Designing a minibinder against a CcdB family protein

The target is a CcdB family protein from Phenylobacterium, possibly just one domain of it. The binder is a helical miniprotein of 89 residues.

Target sequence: MRQFDVLQNPNSATRQYSPFVVVLQSHHLDPLDTIFLAPLVIDAQRQMSSLDISIEFEGRHLVLAIAEAAGVPRQGLGRALGSVVEHEEEIRRAFDPLMTGF

Starting binder: MSFREKLKELIEEFSKPFPPSSAKDFEKLLKILDSMSEREFRKHAKTFFFDIAPFLLDIIREKASSPEEYKKFKKKLRELAREAKKEER

The two are predicted to dock like this:
């Protein structure tokens, strides 16, 4: 599991609306019991925020919702389905100019 | 004081009020910071900061005794973020 990997959303109750999650945590933090993830959500009728990033994955138009990022236990996570590492600069910029968005 | 030392002090300061079971990841973060060589840390300081800042904010938001304490912590992180940008040059 690498930073910016795309995983299936482990929460089946929300998977219809958020099919995937993205790993925000680098391998330097692999010893932690928690992993920091952000959801990839379906963008239909979503009110976009300044922390939302438009992502295409597997031919789908999705939104990476940085403001909804949270730490979850590592157990129960599946394998990487792909990566959004090509969006690294955009993801990092979402944190940087909005230190107040934390 | 170096950026690494300031970051360690901030983590230590905000981990103090937590019980040991909640503080495990803080202790692991401190060990990770201590295990990195000076060259490795300088090379990745900004990236490493962005890896840990959301964890710290998430934990402090849940556990802070007041919104004012959360805002104080957030301000300190913002100041460190500016230094992290300079460390990667």
């Amino acid at each position: 599991m690498r930073q910016f990997d795309v995983l299936q959303n482990p929460n089946s109750a929300t998977r219809q609306y958020s099919p995937f999650v993205v790993v925000l945590q680098s391998h330097h933090l692999d010893p932690l019991d928690t992993i920091f993830l952000a959801p990839l959500v379906i963008d239909a009728q979503r009110q976009m925020s300044s922390l939302d990033i438009s992502i295409e994955f597997e031919g789908r138009h999705l939104v990476l919702a940085i403001a909804e990022a949270a730490g979850v236990p590592r157990q129960g996570l599946g394998r990487a389905l792909g990566s959004v590492v090509e969006h690294e600069e955009e993801i990092r910029r979402a944190f940087d100019p909005l230190m107040t968005g934390f | 004081m170096s950026f690494r030392e300031k970051l360690k002090e901030l983590i230590e300061e905000f981990s103090k009020p937590f019980p040991p079971s909640s503080a495990k990841d803080f202790e692991k973060l401190l060990k990770i910071l201590d295990s990195m060589s000076e060259r490795e840390f300088r090379k990745h300081a900004k990236t490493f900061f962005f890896d840990i800042a959301p964890f710290l904010l998430d934990i402090i938001r849940e556990k802070a005794s007041s919104p004012e304490e959360y805002k104080k912590f957030k301000k300190k992180l913002r100041e460190l973020a500016r230094e992290a940008k300079k460390e990667e040059r």

The target site spans a loop from L24 to D33, strand residues including T34 and F36, a stretch around A69, and the helix carrying F95 and M99. All structures and binding effects here are computed from modelled interfaces, not measured. Each design is made from the best so far, the incumbent, and compared with it. Replacements always refer to the binder.

What does F48L do in helix 3, where the phenylalanine lies against target H28 and L29? Prediction: the design ranks better and becomes the incumbent. Leucine keeps only the H28 contact, while binder D51 gains a hydrogen bond to the backbone of target S26. The smaller side chain may let the helix settle closer to this loop.

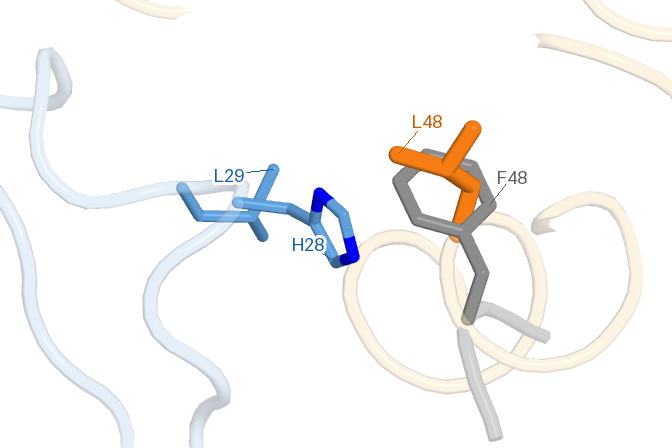
F48L is shown beside target H28 and L29, with the old side chain gray, the new one orange and target residues blue. Dashes in these pictures mark polar contacts in a single prediction; the discussion ignores those that don't recur across predictions.

Binder K24, in helix 2, grazes target D33. How does K24R compare? Prediction: about level, so lysine stays. Arginine forms a salt bridge with D33, and binder R78 bonds to the backbone of target T100, but neither brings a net benefit.

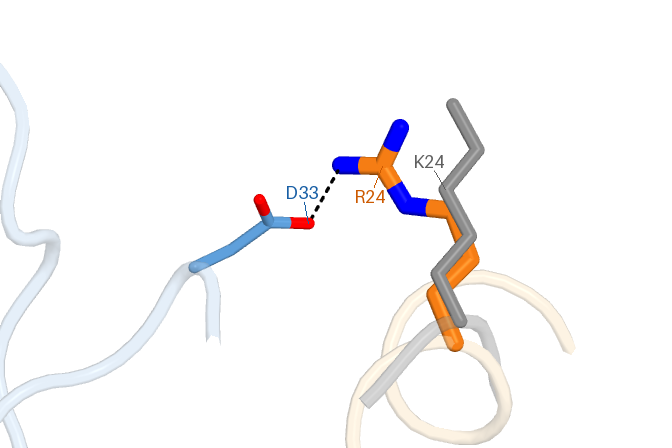
K24R is shown with target D33.

Binder D25 touches target L32 and D33 and hydrogen-bonds to T34 and the backbone of D33 and T34, despite sharing D33's negative charge. What about D25Q? Prediction: a loss. The complex cannot be modelled reliably. Glutamine removes the like charge but is longer, and the short aspartate's hydrogen-bond geometry probably matters more.

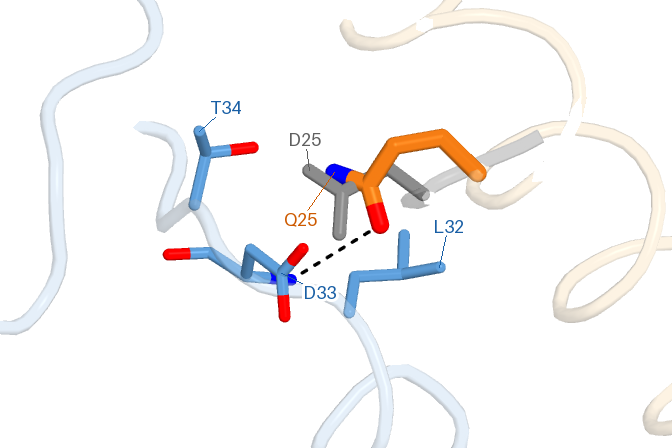
D25Q is shown with target L32, D33 and T34.

How does L57I fare in helix 3, where leucine rests on target M99? Prediction: no real change, and leucine is kept. Isoleucine only brushes target L98, and binder I52 loses contact with target L29. The contacts do not explain why this costs so little.

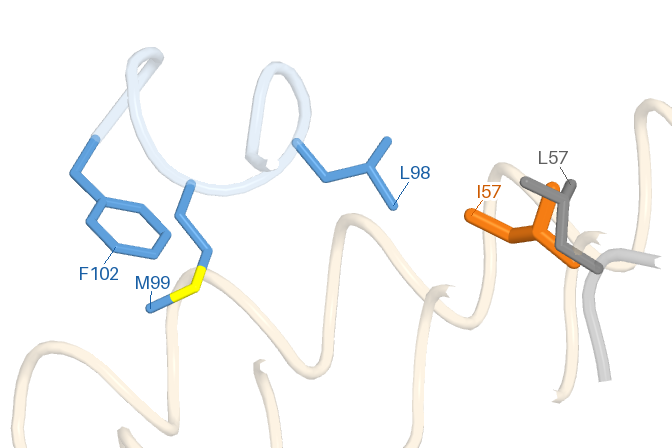
L57I appears with target L98, M99 and F102.

Does K46L matter, at a helix 3 position with no consistent target contact? Prediction: it ranks much the same and is not adopted. Binder R78 again reaches the backbone of target T100, but leucine, like lysine, finds no partner.

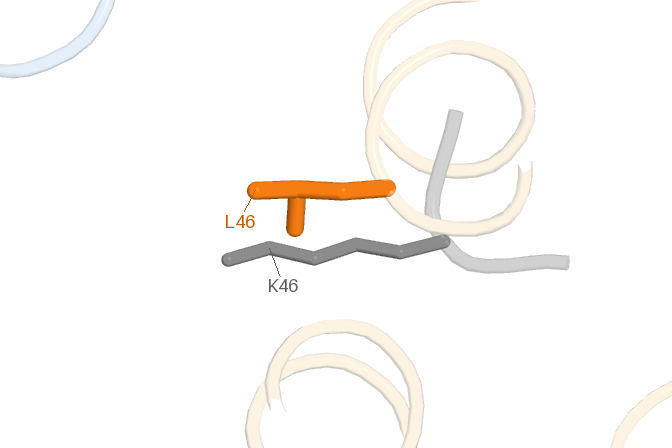
K46L is shown with no target residue close enough to draw.

Binder I32, in helix 2, meets target L29 and P31. What follows from I32V? Prediction: the design ranks worse. No dependable binding arrangement emerges. Valine is one carbon smaller, and that carbon may be needed to reach this hydrophobic part of the loop.

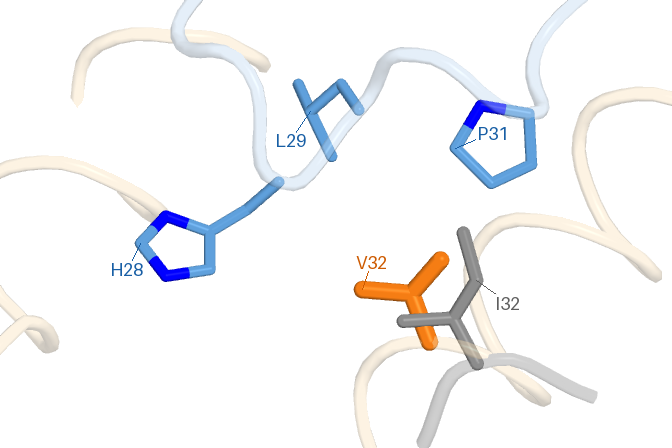
I32V sits beside target H28, L29 and P31.

What happens with H44L, where the helix 3 histidine leans on target H28? Prediction: weaker binding is expected. The binder's placement becomes uncertain, so there are no new contacts to read. A flat, polar ring may suit the target histidine better than leucine does.

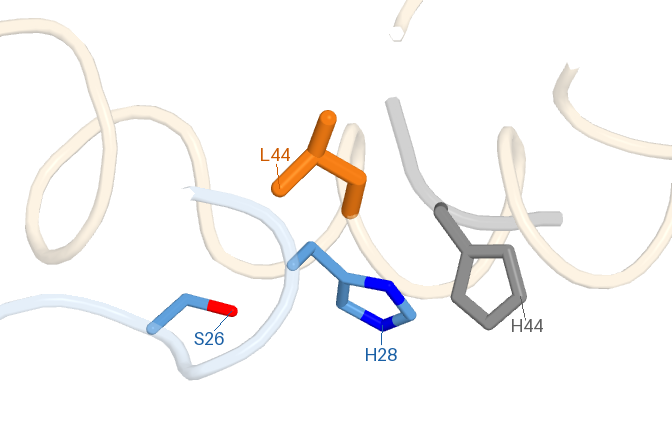
H44L is drawn with target S26 and H28.

Binder P54, within helix 3, touches target F36, F95 and M99. What does P54V bring? Prediction: a gain, making this the new incumbent. Valine keeps F36 and F95 but not M99. Binder F50 now reaches F95 and binder S22 hydrogen-bonds to target D33, while binder I52 leaves target L29. Valine restores the backbone NH that proline lacks, which may steady the helix while keeping the surface hydrophobic.

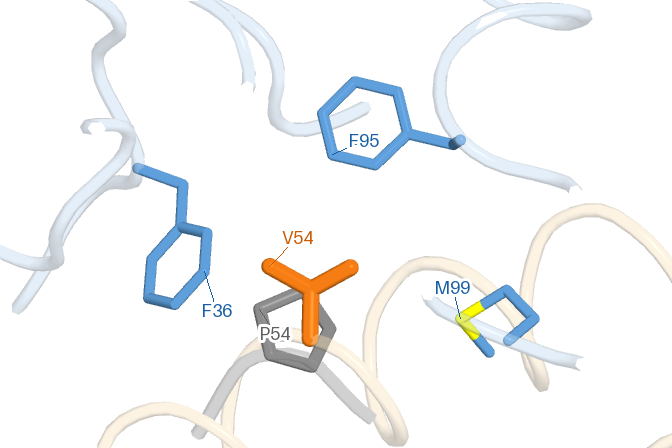
P54V is shown with target F36, F95 and M99.

What about D25Y+K74S? D25 holds the target's L32 to T34 segment, and K74, in helix 4, skims target L98, G101 and F102. Prediction: a large loss. The model gives no trustworthy complex. The replacements cannot be separated, though the D25Q result makes the missing aspartate a reasonable suspect.

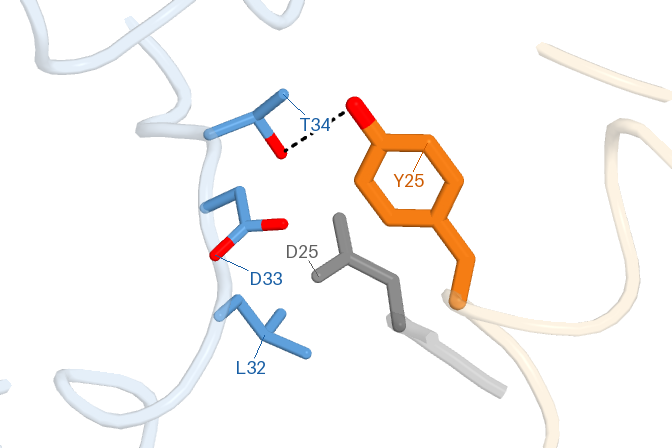
D25Y is shown with target L32, D33 and T34.

Does K24R behave differently now that V54 is present, with lysine still at the fringe of target D33? Prediction: essentially a tie, so K24 remains. This time arginine only grazes D33. Binder F50 and L57 pick up target R92 and L98 respectively, while binder S22 loses its bond to D33. Either positive side chain seems acceptable.

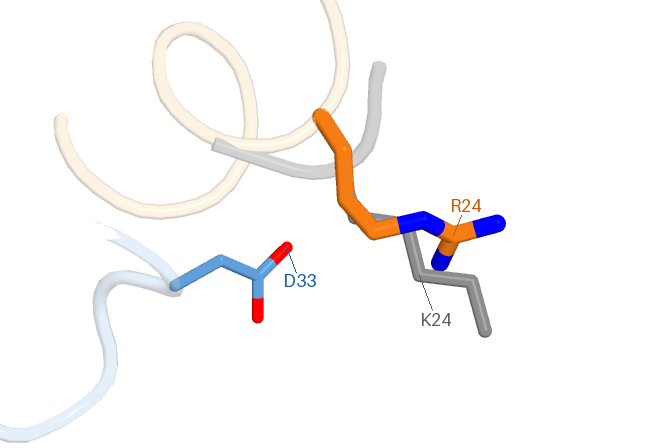
K24R appears beside target D33.

Binder L29, in helix 2, contacts the target's own L29 and L32. How does L29F do? Prediction: it ranks below the incumbent. Phenylalanine keeps target L29 but loses L32. The binder's F50 and L57 gain contacts and its S22 bond goes, as in the neutral K24R design, so the likelier cause is a rigid ring fitting poorly against these leucines.

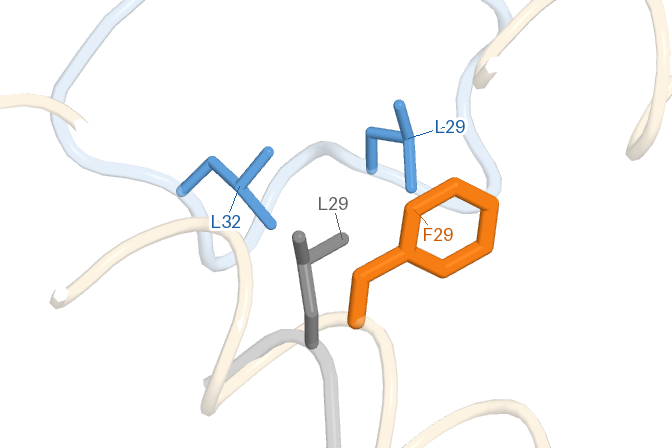
Binder L29F is drawn with target L29 and L32.

What is the effect of F55V, where the helix 3 ring lies against target L32? Prediction: binding is expected to weaken. Valine still touches L32, and binder D51 and L57 gain target Q3 and M99 respectively. However, binder S22 and D25 both lose their hold on target D33, suggesting that the ring's bulk helps position the neighbouring polar contacts.

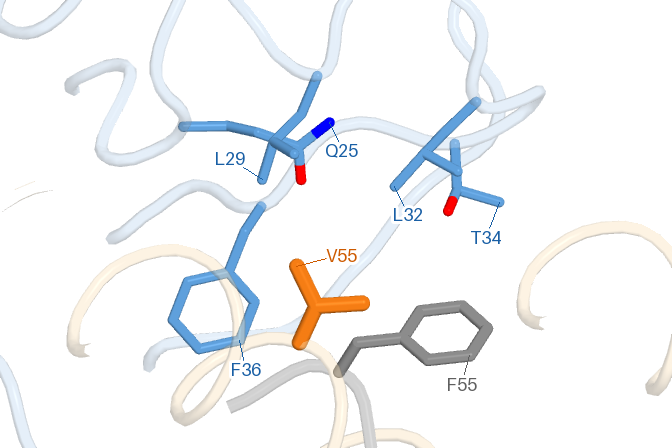
F55V is shown among target Q25, L29, L32, T34 and F36.

Binder D51 hydrogen-bonds to the side chain and backbone of target S26 and touches target L29. What does D51I do? Prediction: a loss. The binder shifts, with isoleucine against target Q25, L29 and F36. Binder K28, I32 and M36 make new loop contacts, but the S26 bonds vanish, as do the bonds from binder S22 and D25 to target D33. Hydrophobic contact apparently cannot replace this polar anchor.

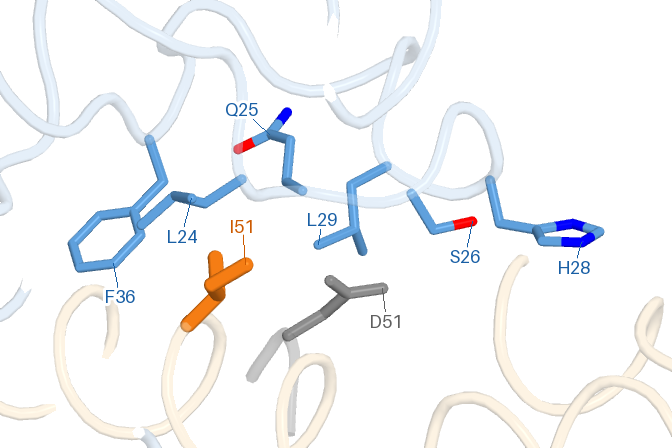
D51I is shown with target L24, Q25, S26, H28, L29 and F36.

How does D58V+K74L fare? D58, in helix 3, sits against target F36, and K74 lightly touches target L98, G101 and F102. Prediction: a large gain, and both replacements enter the incumbent. V58 contacts target F36, A69 and A70, while L74 just brushes L98. Binder F50, F55 and L57 add target R92, F36 and L98 respectively. Removing a charge from a hydrophobic patch plausibly helps, but neither replacement is tested alone, so the credit belongs to the pair.

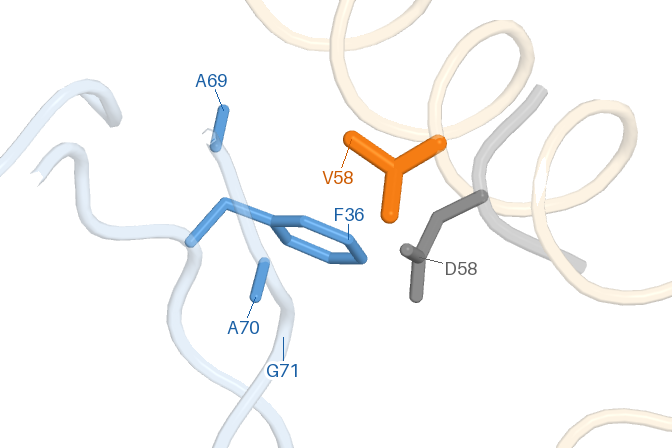
D58V is drawn with target F36, A69, A70 and G71.

Binder A81, in helix 4, is only just in reach of target M99 and T100. What comes of A81K? Prediction: the design ranks far worse. Lysine forms a salt bridge with target D96, and binder L74 and L77 meet M99. But binder A53 loses M99, and L57 loses both L98 and M99. The long side chain may pry the target helix away from binder helix 3.

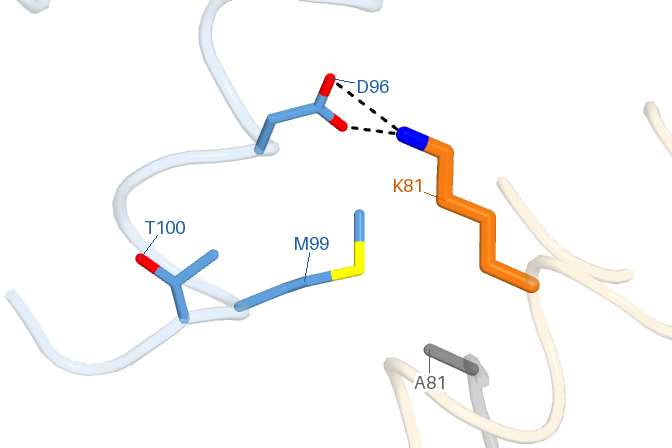
A81K appears with target D96, M99 and T100.

Does P67E change anything, at a helix 4 position with no regular target partner? Prediction: no clear difference, and proline stays. Binder L57 adds a contact with target F95, but the glutamate itself remains outside the interface.

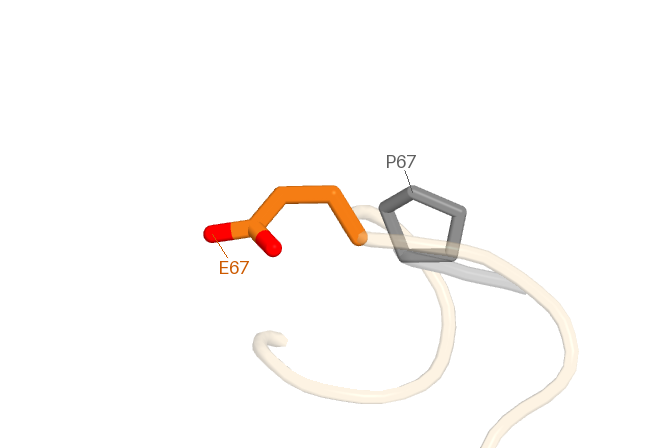
P67E is shown without target residues, none being close enough to draw.

What does L57I do in this incumbent, where leucine contacts both target L98 and M99? Prediction: a large loss. Isoleucine retains only L98. It also missed M99 when the same replacement was neutral, so that contact alone is no explanation. Perhaps the remodelled interface, with V58 next door, is less tolerant of branching near the backbone.

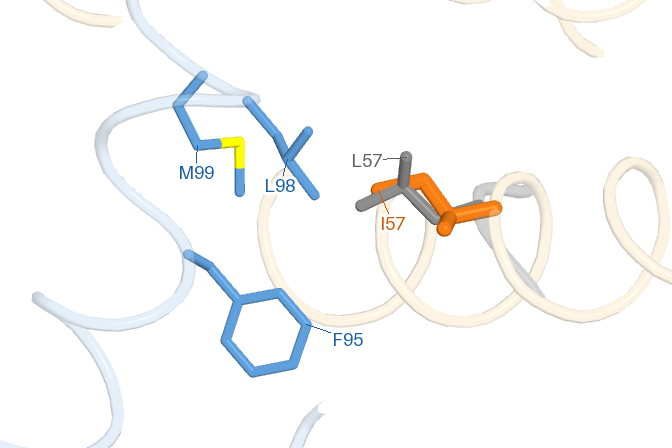
L57I is shown with target F95, L98 and M99.

Binder R61, in helix 3, hydrogen-bonds to the backbone of target A67 and A69. How does R61K compare? Prediction: roughly even, leaving arginine in place. Lysine keeps the A67 bond, so the A69 bond appears dispensable.

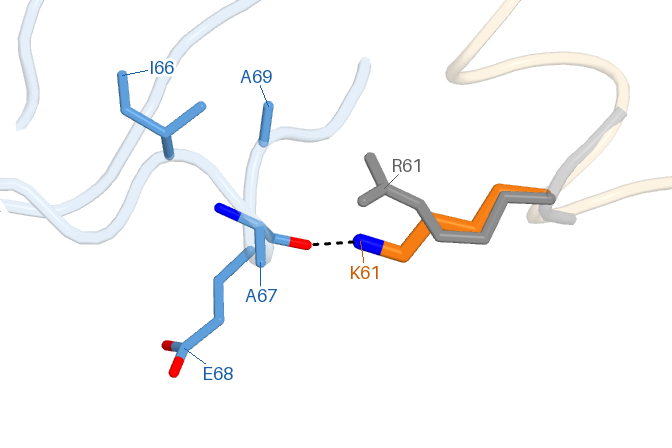
R61K is drawn beside target I66, A67, E68 and A69.

What about M36F+F55V? Binder M36 is a loop residue with no lasting target contact, while F55 touches target L32 and F36. Prediction: the pair ranks worse and is set aside. The new phenylalanine reaches target H28 and binder L57 adds target F95, but V55 keeps only target F36. F55V also lost alone, making it the likelier cause, though the effect of M36F is unresolved.

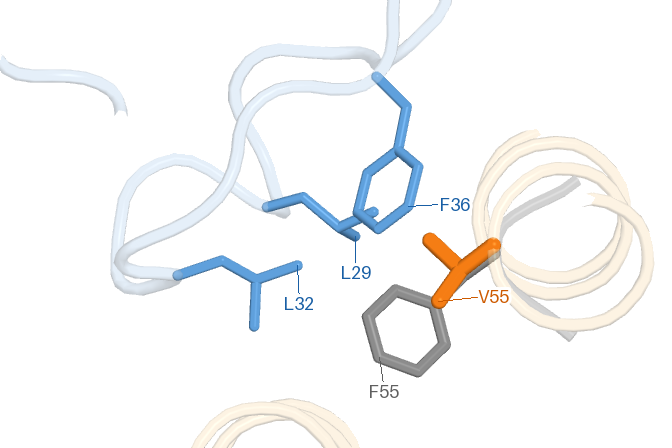
F55V is shown with target L29, L32 and F36.

The best design overall carries F48L+P54V+D58V+K74L. It ranks far better than the start, and its interface is predicted with confidence.

Final binder: MSFREKLKELIEEFSKPFPPSSAKDFEKLLKILDSMSEREFRKHAKTLFFDIAVFLLVIIREKASSPEEYKKFLKKLRELAREAKKEER

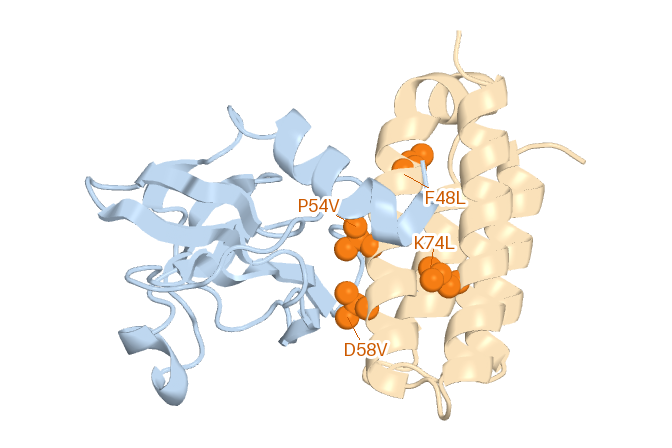
The final complex shows the target in pale blue and the binder in pale orange, with side chains that differ from the start as orange spheres.

The predictions favor a hydrophobic face on binder helix 3. That means valine at 54 against target F95, a large ring at 55 against target L32 and F36, and leucine at 57 against target L98 and M99. Valine at 58, facing target F36, A69 and A70, is favored together with leucine at 74.

Along the target loop, they favor close fit over sheer size: binder L29 and I32 against target L29, and binder H44 and L48 against target H28. They also favor short polar anchors, with binder D25 bonding to target D33 and T34, and binder D51 to target S26. At binder positions 24 and 61, lysine and arginine serve about equally.

The modelled results argue against replacing either aspartate anchor, shrinking binder I32 or F55, putting a ring at binder 29, or crowding position 81 with lysine. Neither of the new salt bridges brings a predicted gain, and changes at 46 and 67, outside the interface, make little difference.